Side-chain replacements in an antibody Fv modelled against a helix-turn-helix regulator

The target was a helix-turn-helix transcriptional regulator from Eubacteriales.

Target sequence (residues written without a prefix): MRYYEKIREIREDRGYTQQQIADILCVGQRTYSDYESGKTRIPLESAMLLARFYNVSLDYLVGITECAYPYPKTK

Starting Fv (heavy chain H: and light chain L:, each numbered sequentially): VH: QVQLQQSGSEMARPGASVKLPCKASGDVSEFGPVHWVKQRHGHGPEWIGNIGPLPNKSNYAEKFKNKVTLTVDRSSRTVYMHLSRLTSEDSAVYYCTRFDITTLEEYWGQGTSLTVSS VL: DILMTQTPLSLPVSLGDQASISCRSSQNLVDTEGYSYLEWYLQRPGQSPKLLIYKVSNRASGVPDRFSGSGSGTDFTLKISRVEAEDLGIYYCFQSTVYPYTFGGGTKLEIK

The predicted pose of the binder on its target:
Amino acid sequence: MRYYEKIREIREDRGYTQQQIADILCVGQRTYSDYESGKTRIPLESAMLLARFYNVSLDYLVGITECAYPYPKTK
Amino acid sequence: QVQLQQSGSEMARPGASVKLPCKASGDVSEFGPVHWVKQRHGHGPEWIGNIGPLPNKSNYAEKFKNKVTLTVDRSSRTVYMHLSRLTSEDSAVYYCTRFDITTLEEYWGQGTSLTVSS
Amino acid sequence: DILMTQTPLSLPVSLGDQASISCRSSQNLVDTEGYSYLEWYLQRPGQSPKLLIYKVSNRASGVPDRFSGSGSGTDFTLKISRVEAEDLGIYYCFQSTVYPYTFGGGTKLEIK
């Protein structure tokens, strides 16, 4: 599974539309759709924000681990 | 619940700049953008732009790109709209608004009435 | 920019009447997931706009079921089945599918 496919899976499992997540990132829905298809690489800071929003580690967000428990966060 | 606190009235002279606050209070999510809307007396609203939690990430309608700058102070949970080179066309009510994705509720400030006159 | 055109500009009614307000966009509002982010707002005198309908047909929290939204593509309608005094004011459609977001020009719902 590619990392952007994992990001899509998490959004779908949580029941959010692409537009709702695009709004959190302050990008257009088309731009966010391109992130999830791998047409455009998601910026690292945007991925970090999604990990915080979903309350998961960045490793889980991109599919490096199957462990959904988040690590302790910095402030 | 969540409240978006704005100043009630602001006055300025042509050519000046102003900085309009929008302060979140209550149980407010750190996620999601704050949007700004302009409404001149007797006219419909206009979307100005938004600013989100990411550093340096904001969007503006083209008409406002050289007039407006949005900034955020996270420690005070306040968004600021900076308006420059004021003219009488800038006299309006300015609203801030946000949608809380976790509660599915939309919040509007009460609006700031800006008057630009000599 | 997407132009949002509302008709009529003014809609005089008697209390208890059905009211119907039209909104037309200059471009198709469907996103790549098939959703249209078309909202309806009511603004009463001296107040900020209040969200009534989102995503074409979904009522916002606390909005009575006498309000209904419909439409697709470029043509959208807000209906009020039985107008009450609290429903008077100016109605705006709004699209948030494509930047920049844009409002319609408004429809004033008023007593005959």
């Amino acid at each position: 599974m590619r990392y952007y496919e994992k990001i899509r899976e998490i959004r779908e499992d949580r029941g959010y539309t692409q537009q709702q997540i695009a709004d959190i990132l302050c990008v257009g829905q088309r731009t966010y759709s391109d992130y999830e298809s791998g047409k455009t690489r998601i910026p690292l800071e945007s991925a970090m924000l999604l990990a915080r929003f979903y309350n998961v580690s960045l490793d889980y967000l991109v599919g490096i681990t199957e462990c959904a428990y988040p690590y302790p966060k910095t402030k | 619940q969540v409240q978006l606190q704005q100043s009630g009235s602001e006055m300025a002279r042509p050519g000046a700049s102003v900085k309009l606050p929008c302060k979140a209070s209550g149980d407010v999510s750190e996620f999601g953008p704050v949007h700004w809307v302009k409404q001149r007396h007797g006219h419909g609203p206009e979307w100005i732009g938004n600013i989100g939690p990411l550093p340096n990430k904001s969007n503006y309608a083209e008409k406002f790109k050289n007039k407006v700058t949005l900034t955020v102070d996270r420690s005070s949970r306040t968004v600021y709209m900076h308006l420059s080179r004021l003219t009488s066309e800038d006299s309006a009510v300015y609203y801030c608004t946000r949608f809380d994705i976790t509660t599915l509720e939309e919040y509007w400030g009460q609006g700031t009435s800006l008057t630009v006159s000599s | 920019d997407i132009l949002m055109t509302q008709t009529p500009l003014s809609l005089p009614v008697s209390l208890g009447d059905q009211a119907s307000i039209s909104c037309r966009s200059s471009q198709n509002l469907v996103d790549t997931e098939g959703y249209s982010y078309l909202e309806w707002y009511l603004q009463r005198p001296g107040q900020s706009p209040k969200l009534l309908i989102y995503k074409v047909s979904n009522r916002a929290s606390g909005v009575p079921d006498r309000f209904s939204g419909s439409g697709s593509g470029t043509d959208f309608t807000l209906k009020i089945s039985r107008v009450e005094a609290e429903d008077l004011g100016i109605y705006y459609c709004f699209q948030s599918t494509v930047y920049p977001y844009t409002f319609g020009g408004g429809t004033k719902l008023e007593i005959k």

All structures and effects described here are computed predictions, and none has been checked by experiment.

The first design carried H:P33K in CDR-H1, and predicted affinity fell sharply from the baseline, the starting Fv. The proline had rested against Asp23. The lysine kept that contact, hydrogen-bonded to the Asp23 backbone and reached Cys26, but formed no salt bridge. Elsewhere, H:Ile101 left Phe53, H:Leu54 shifted, and H:Arg74 approached the like-charged Arg52. The long side chain may have disturbed a fit that the compact ring allowed.

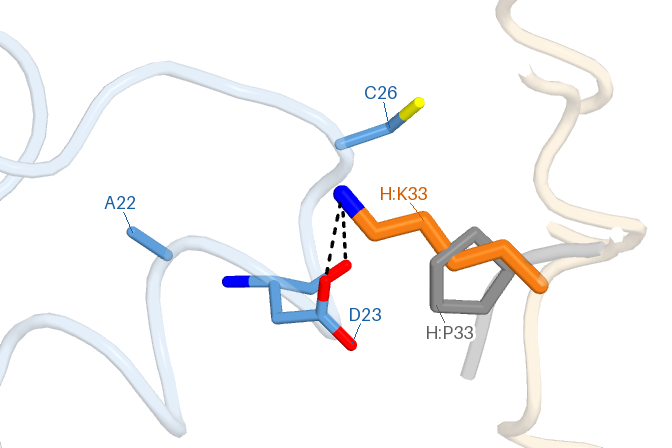
H:P33K beside Ala22, Asp23 and Cys26, with the old side chain in gray, the new one in orange and target residues in blue. Each close-up shows one of several predicted models, with close polar atoms joined by dashes; some don't hold up in repeat predictions, and the text doesn't count them.

With L:S96W in CDR-L3, predicted affinity was essentially unchanged. The serine had bonded to Gln19 through its backbone, which tryptophan could also do. The indole added packing against Gln19 and Asp23, but covering these polar residues apparently offered little.

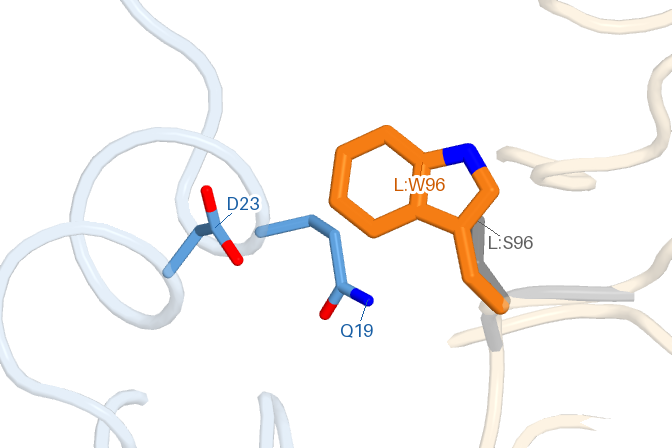
L:S96W with Gln19 and Asp23.

L:S96F, at the same position, also left predicted affinity level. Phenylalanine preserved the backbone bond and lay against Gln19, while H:Leu54 lost contact with Ser46. The site seemed to have room for an aromatic ring without rewarding one.

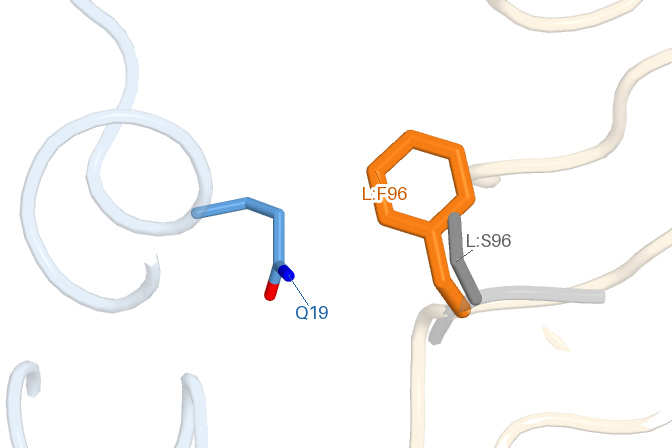
L:S96F next to Gln19.

The replacement H:L54R in CDR-H2 made little difference to predicted affinity. Leucine had packed against Glu45, Ser46 and Leu49. Arginine gave up these contacts and sat near the positive Arg52, whose salt bridge with H:Glu30 disappeared. The contacts did not explain why such unfavorable-looking changes were tolerated.

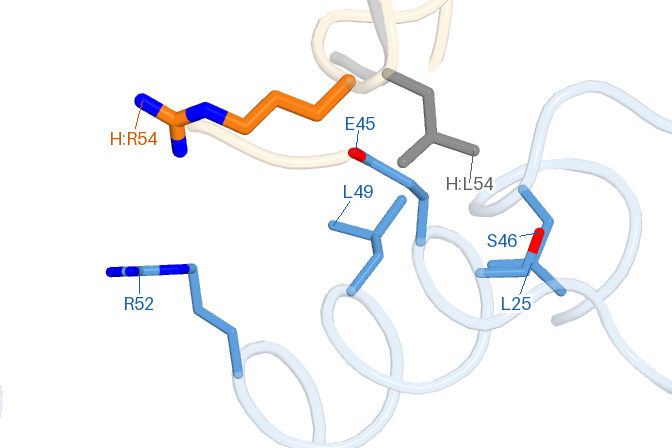
H:L54R among Leu25, Glu45, Ser46, Leu49 and Arg52.

Predicted affinity held steady with H:P55L, one residue along the loop. Proline had only grazed Glu45, whereas leucine packed against Leu25, Glu45 and Leu49. Its neighbor H:Leu54 lost Glu45 and Ser46, so the new packing may have merely offset the old.

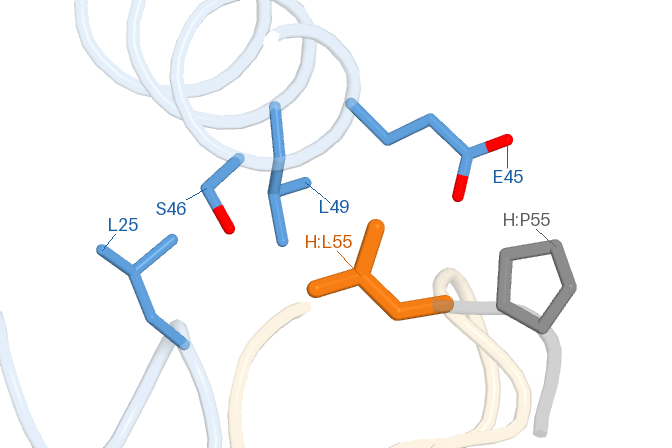
H:P55L with Leu25, Glu45, Ser46 and Leu49.

A design combining L:D31G and L:Y37F in CDR-L1 showed no appreciable change in predicted affinity. Glycine gave up most of the aspartate's contact with Gln29. Phenylalanine stayed against Gln19 but lacked the hydroxyl that had bonded to Thr17. L:Thr32 traded its hydrogen bond to Ser33 for packing on Gln29 and Ser33, and L:Glu33 settled against Thr17, adjustments that may have compensated.

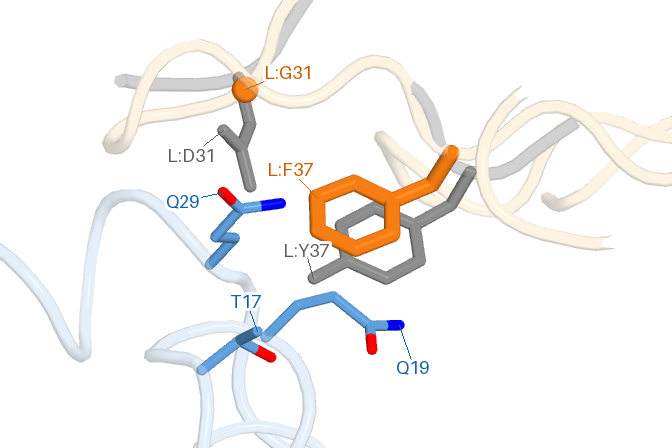
L:D31G and L:Y37F near Thr17, Gln19 and Gln29.

L:Y99R in CDR-L3 produced a large fall in predicted affinity. Tyrosine had packed on Val27, while arginine only brushed the loop from Cys26 to Gly28. The hydrogen bonds from L:Thr32 to Ser33 and from L:Ser96 to Gln19 were also lost. A flexible, charged side chain was probably a poor substitute for a flat ring on this nonpolar patch.

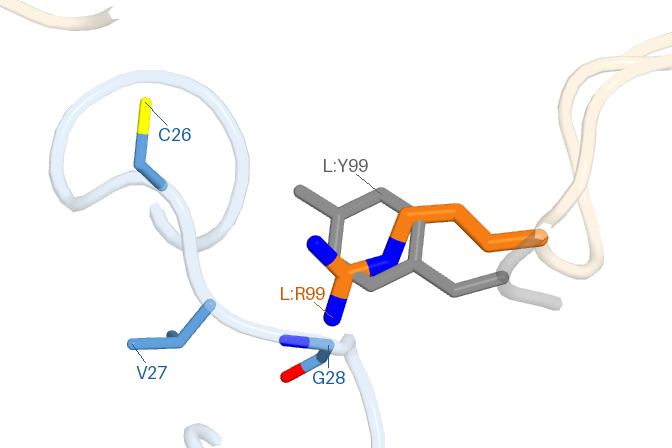
L:Y99R alongside Cys26, Val27 and Gly28.

After L:Y37L, predicted affinity remained close to the baseline. Leucine retained the packing on Gln19 but could not hydrogen-bond to Thr17, and the L:Ser96 backbone bond to Gln19 was lost. L:Glu33 gained contact with Thr17, and L:Thr32 packed on Ser33. Neither the ring nor the hydroxyl appeared essential at this position.

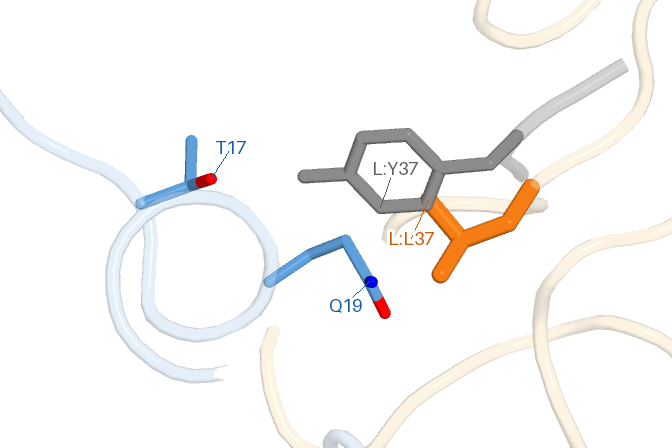
L:Y37L with Thr17 and Gln19.

H:F31D in CDR-H1 and H:N59E in CDR-H2 were introduced together, and predicted affinity fell steeply. Phenylalanine had covered Leu49, Arg52 and Phe53, and asparagine had bonded to the Cys26 backbone. The new complex could not be placed reliably, so its contacts were unknown. A carboxylate would suit the leucine and phenylalanine patch poorly, and glutamate lacks asparagine's hydrogen-bond donor, but the two effects could not be separated.

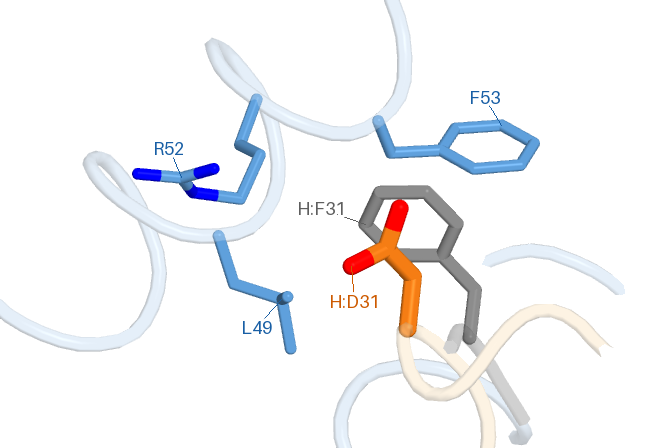
H:F31D with Leu49, Arg52 and Phe53.

With H:P55A in CDR-H2, predicted affinity rose, and this design became the baseline. Alanine packed on Leu25, in place of proline's marginal contact with Glu45. H:Leu54 moved from Glu45 and Ser46 to Arg52, and H:Arg74 also came near Arg52 despite their like charges. Leucine at H:55 had likewise removed the proline and reached Leu25 without benefit, so the small size of alanine may have let the loop seat better.

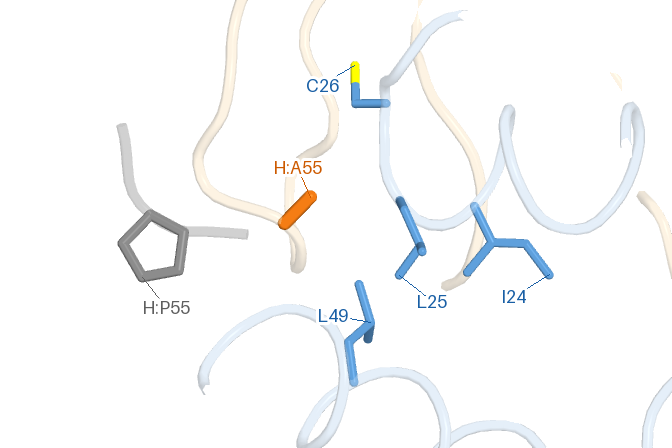
H:P55A near Ile24, Leu25, Cys26 and Leu49, with the earlier binder superimposed on the new pose.

The charge reversal L:E33R in CDR-L1 caused predicted affinity to fall far below this baseline. Glutamate had formed a salt bridge with Arg11, packed on Gln18 and bonded to its backbone. Arginine paired with Glu12 instead but lay near the like-charged Arg11. L:Asp31 lost Gln29, and L:Thr32 lost its bonds to Gln18 and Gln29. The new ion pair and a bond from L:Tyr101 to Asp23 evidently could not replace this network.

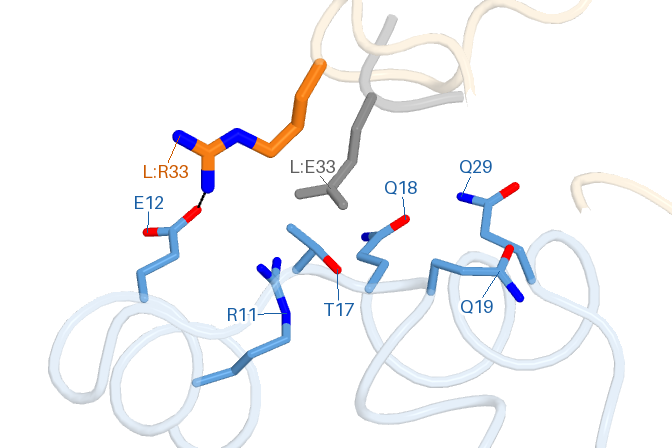
L:E33R among Arg11, Glu12, Thr17, Gln18, Gln19 and Gln29.

Pairing H:F31Y in CDR-H1 with H:F99Q in CDR-H3 gave a rise in predicted affinity, and both were carried into the baseline. Tyrosine kept the packing that phenylalanine had by then made with Ile24, Leu49 and Phe53, but not with Arg52. Neither residue at H:99 made stable contact with the target. Nearby, H:Ile101 exchanged packing on Tyr16 and Phe53 for a backbone hydrogen bond to Gln20. A repositioned CDR-H3 may have contributed, although neither replacement was tested alone.

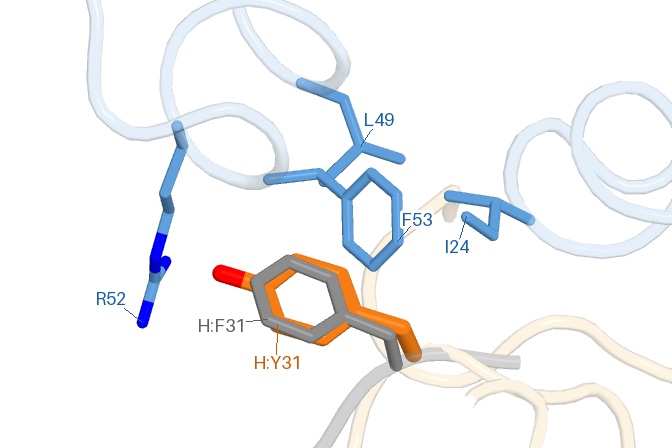
H:F31Y with Ile24, Leu49, Arg52 and Phe53.

L:D31N in CDR-L1 left predicted affinity about where it was. Asparagine packed on Gln29 as aspartate had. L:Glu33 gained contact with Thr17 and a bond to the Gln19 backbone, while the bonds from L:Thr32 to Gln18 and from L:Tyr101 to Gln19 were lost. As the design containing glycine had suggested, a negative charge seemed unnecessary here.

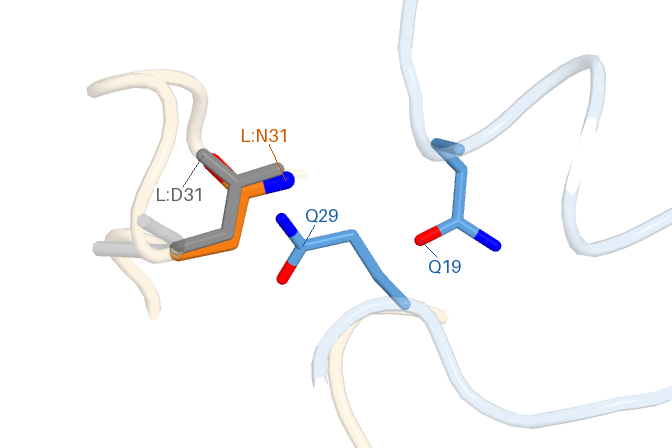
L:D31N near Gln19 and Gln29.

Predicted affinity fell markedly with L:E33Y. Tyrosine hydrogen-bonded to and packed against Arg8, Arg11 and Glu12 and still touched Gln18, but the salt bridge and the Gln18 backbone bond were gone. Other light-chain residues gained contacts with Gln29 and Arg30, while L:Asp31 left Gln29, L:Thr32 lost Gln18 and H:Glu30 lost Arg52. As with arginine, removing the carboxylate probably unseated the loop, and the added contacts did not make up for it.

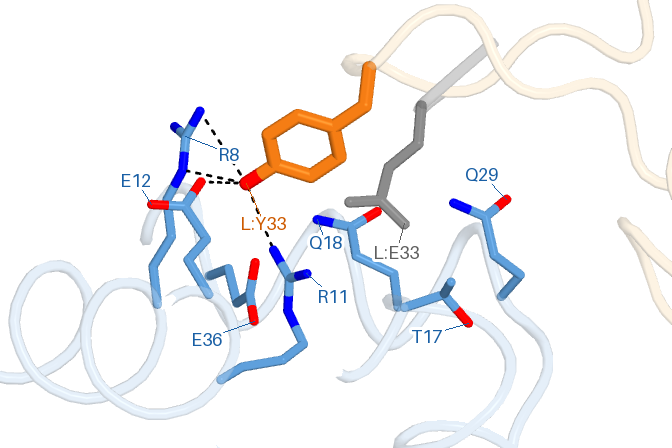
L:E33Y with Arg8, Arg11, Glu12, Thr17, Gln18, Gln29 and Glu36.

The conservative pair H:I51V in CDR-H2 and H:L104I in CDR-H3 had a negligible effect on predicted affinity. Before and after, H:51 only skimmed Cys26 and H:104 only skimmed Gln20. Exchanging similar aliphatic side chains at such peripheral sites altered no contacts.

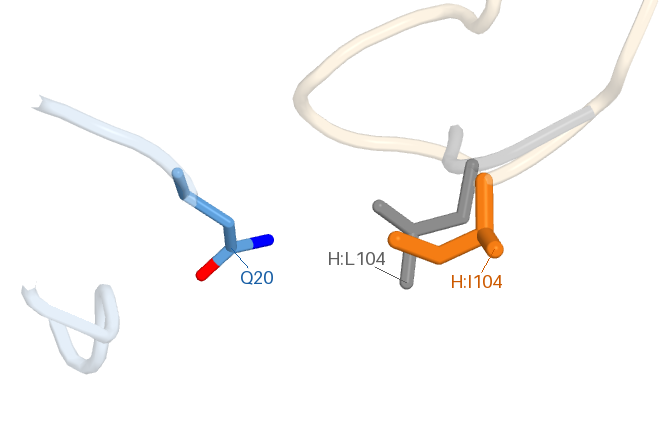
H:L104I beside Gln20.

With L:T32S in CDR-L1, predicted affinity fell. Serine retained the hydrogen bonds to Gln18, Gln29 and Ser33, and the only loss was the bond from L:Tyr37 to Thr17. Earlier designs had tolerated that loss, so the contacts did not account for the result. Threonine's methyl group may have helped to hold the hydroxyl and the loop in position.

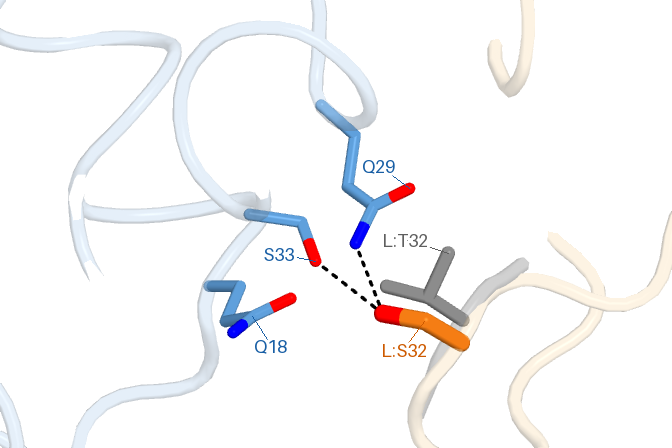
L:T32S with Gln18, Gln29 and Ser33.

L:T97A in CDR-L3 brought a fall in predicted affinity. Threonine had lain at the edge of Gln19, whereas alanine made only glancing contact with Gln29 and Arg30. L:Asn28 gained a backbone bond to Arg30 and L:Tyr37 packed on Gln29, but L:Glu33 approached the like-charged Glu12. L:Thr32 lost its bond to Gln29, H:Glu30 lost Arg52 and H:Leu54 left Leu49. Changes this widespread suggested that the threonine supported the binding orientation indirectly.

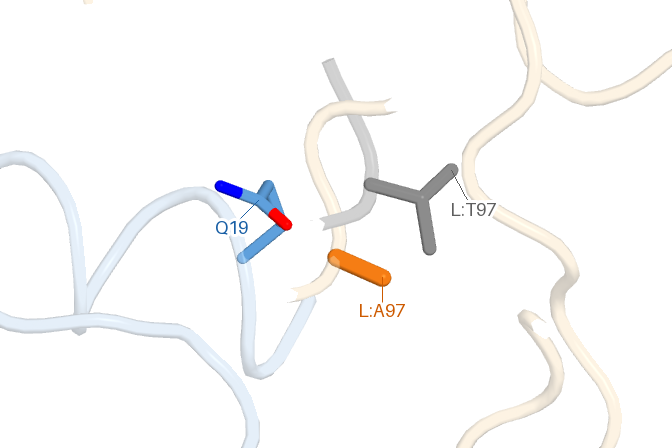
L:T97A near Gln19.

The best design overall carried H:F31Y, H:P55A and H:F99Q with the original light chain. Its predicted affinity was far above that of the starting Fv, and its interface was modelled with confidence.

Its sequence was: VH: QVQLQQSGSEMARPGASVKLPCKASGDVSEYGPVHWVKQRHGHGPEWIGNIGPLANKSNYAEKFKNKVTLTVDRSSRTVYMHLSRLTSEDSAVYYCTRQDITTLEEYWGQGTSLTVSS VL: DILMTQTPLSLPVSLGDQASISCRSSQNLVDTEGYSYLEWYLQRPGQSPKLLIYKVSNRASGVPDRFSGSGSGTDFTLKISRVEAEDLGIYYCFQSTVYPYTFGGGTKLEIK

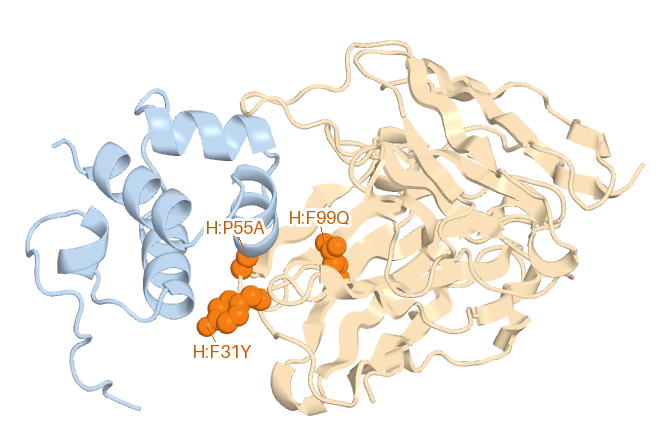
The whole final complex, with the target in pale blue, the binder in pale orange and side chains that differ from the start as orange spheres.

On the light-chain side, the predictions favored a precise polar fit: glutamate at L:33 against Arg11 and Gln18, and threonine at L:32 bonding to Gln18, Gln29 and Ser33. They also favored tyrosine at L:99 over Val27 and Gly28, and threonine at L:97 despite its slight contact. On the heavy-chain side, they favored an aromatic ring at H:31 over Ile24, Leu49 and Phe53, proline at H:33 beside Asp23, and a small alanine at H:55 against Leu25. Tyrosine at H:31 was favored together with glutamine at H:99, in a design where the H:Ile101 backbone bonded to Gln20.

The predictions argued against positive side chains at H:33, L:33 and L:99, tyrosine at L:33, trimming either threonine, and acidic replacements made jointly at H:31 and H:59, where asparagine bonded to the Cys26 backbone. H:54, L:31, L:37 and L:96 accepted the replacements tried without gain, and extra contact from larger side chains did not by itself raise predicted affinity.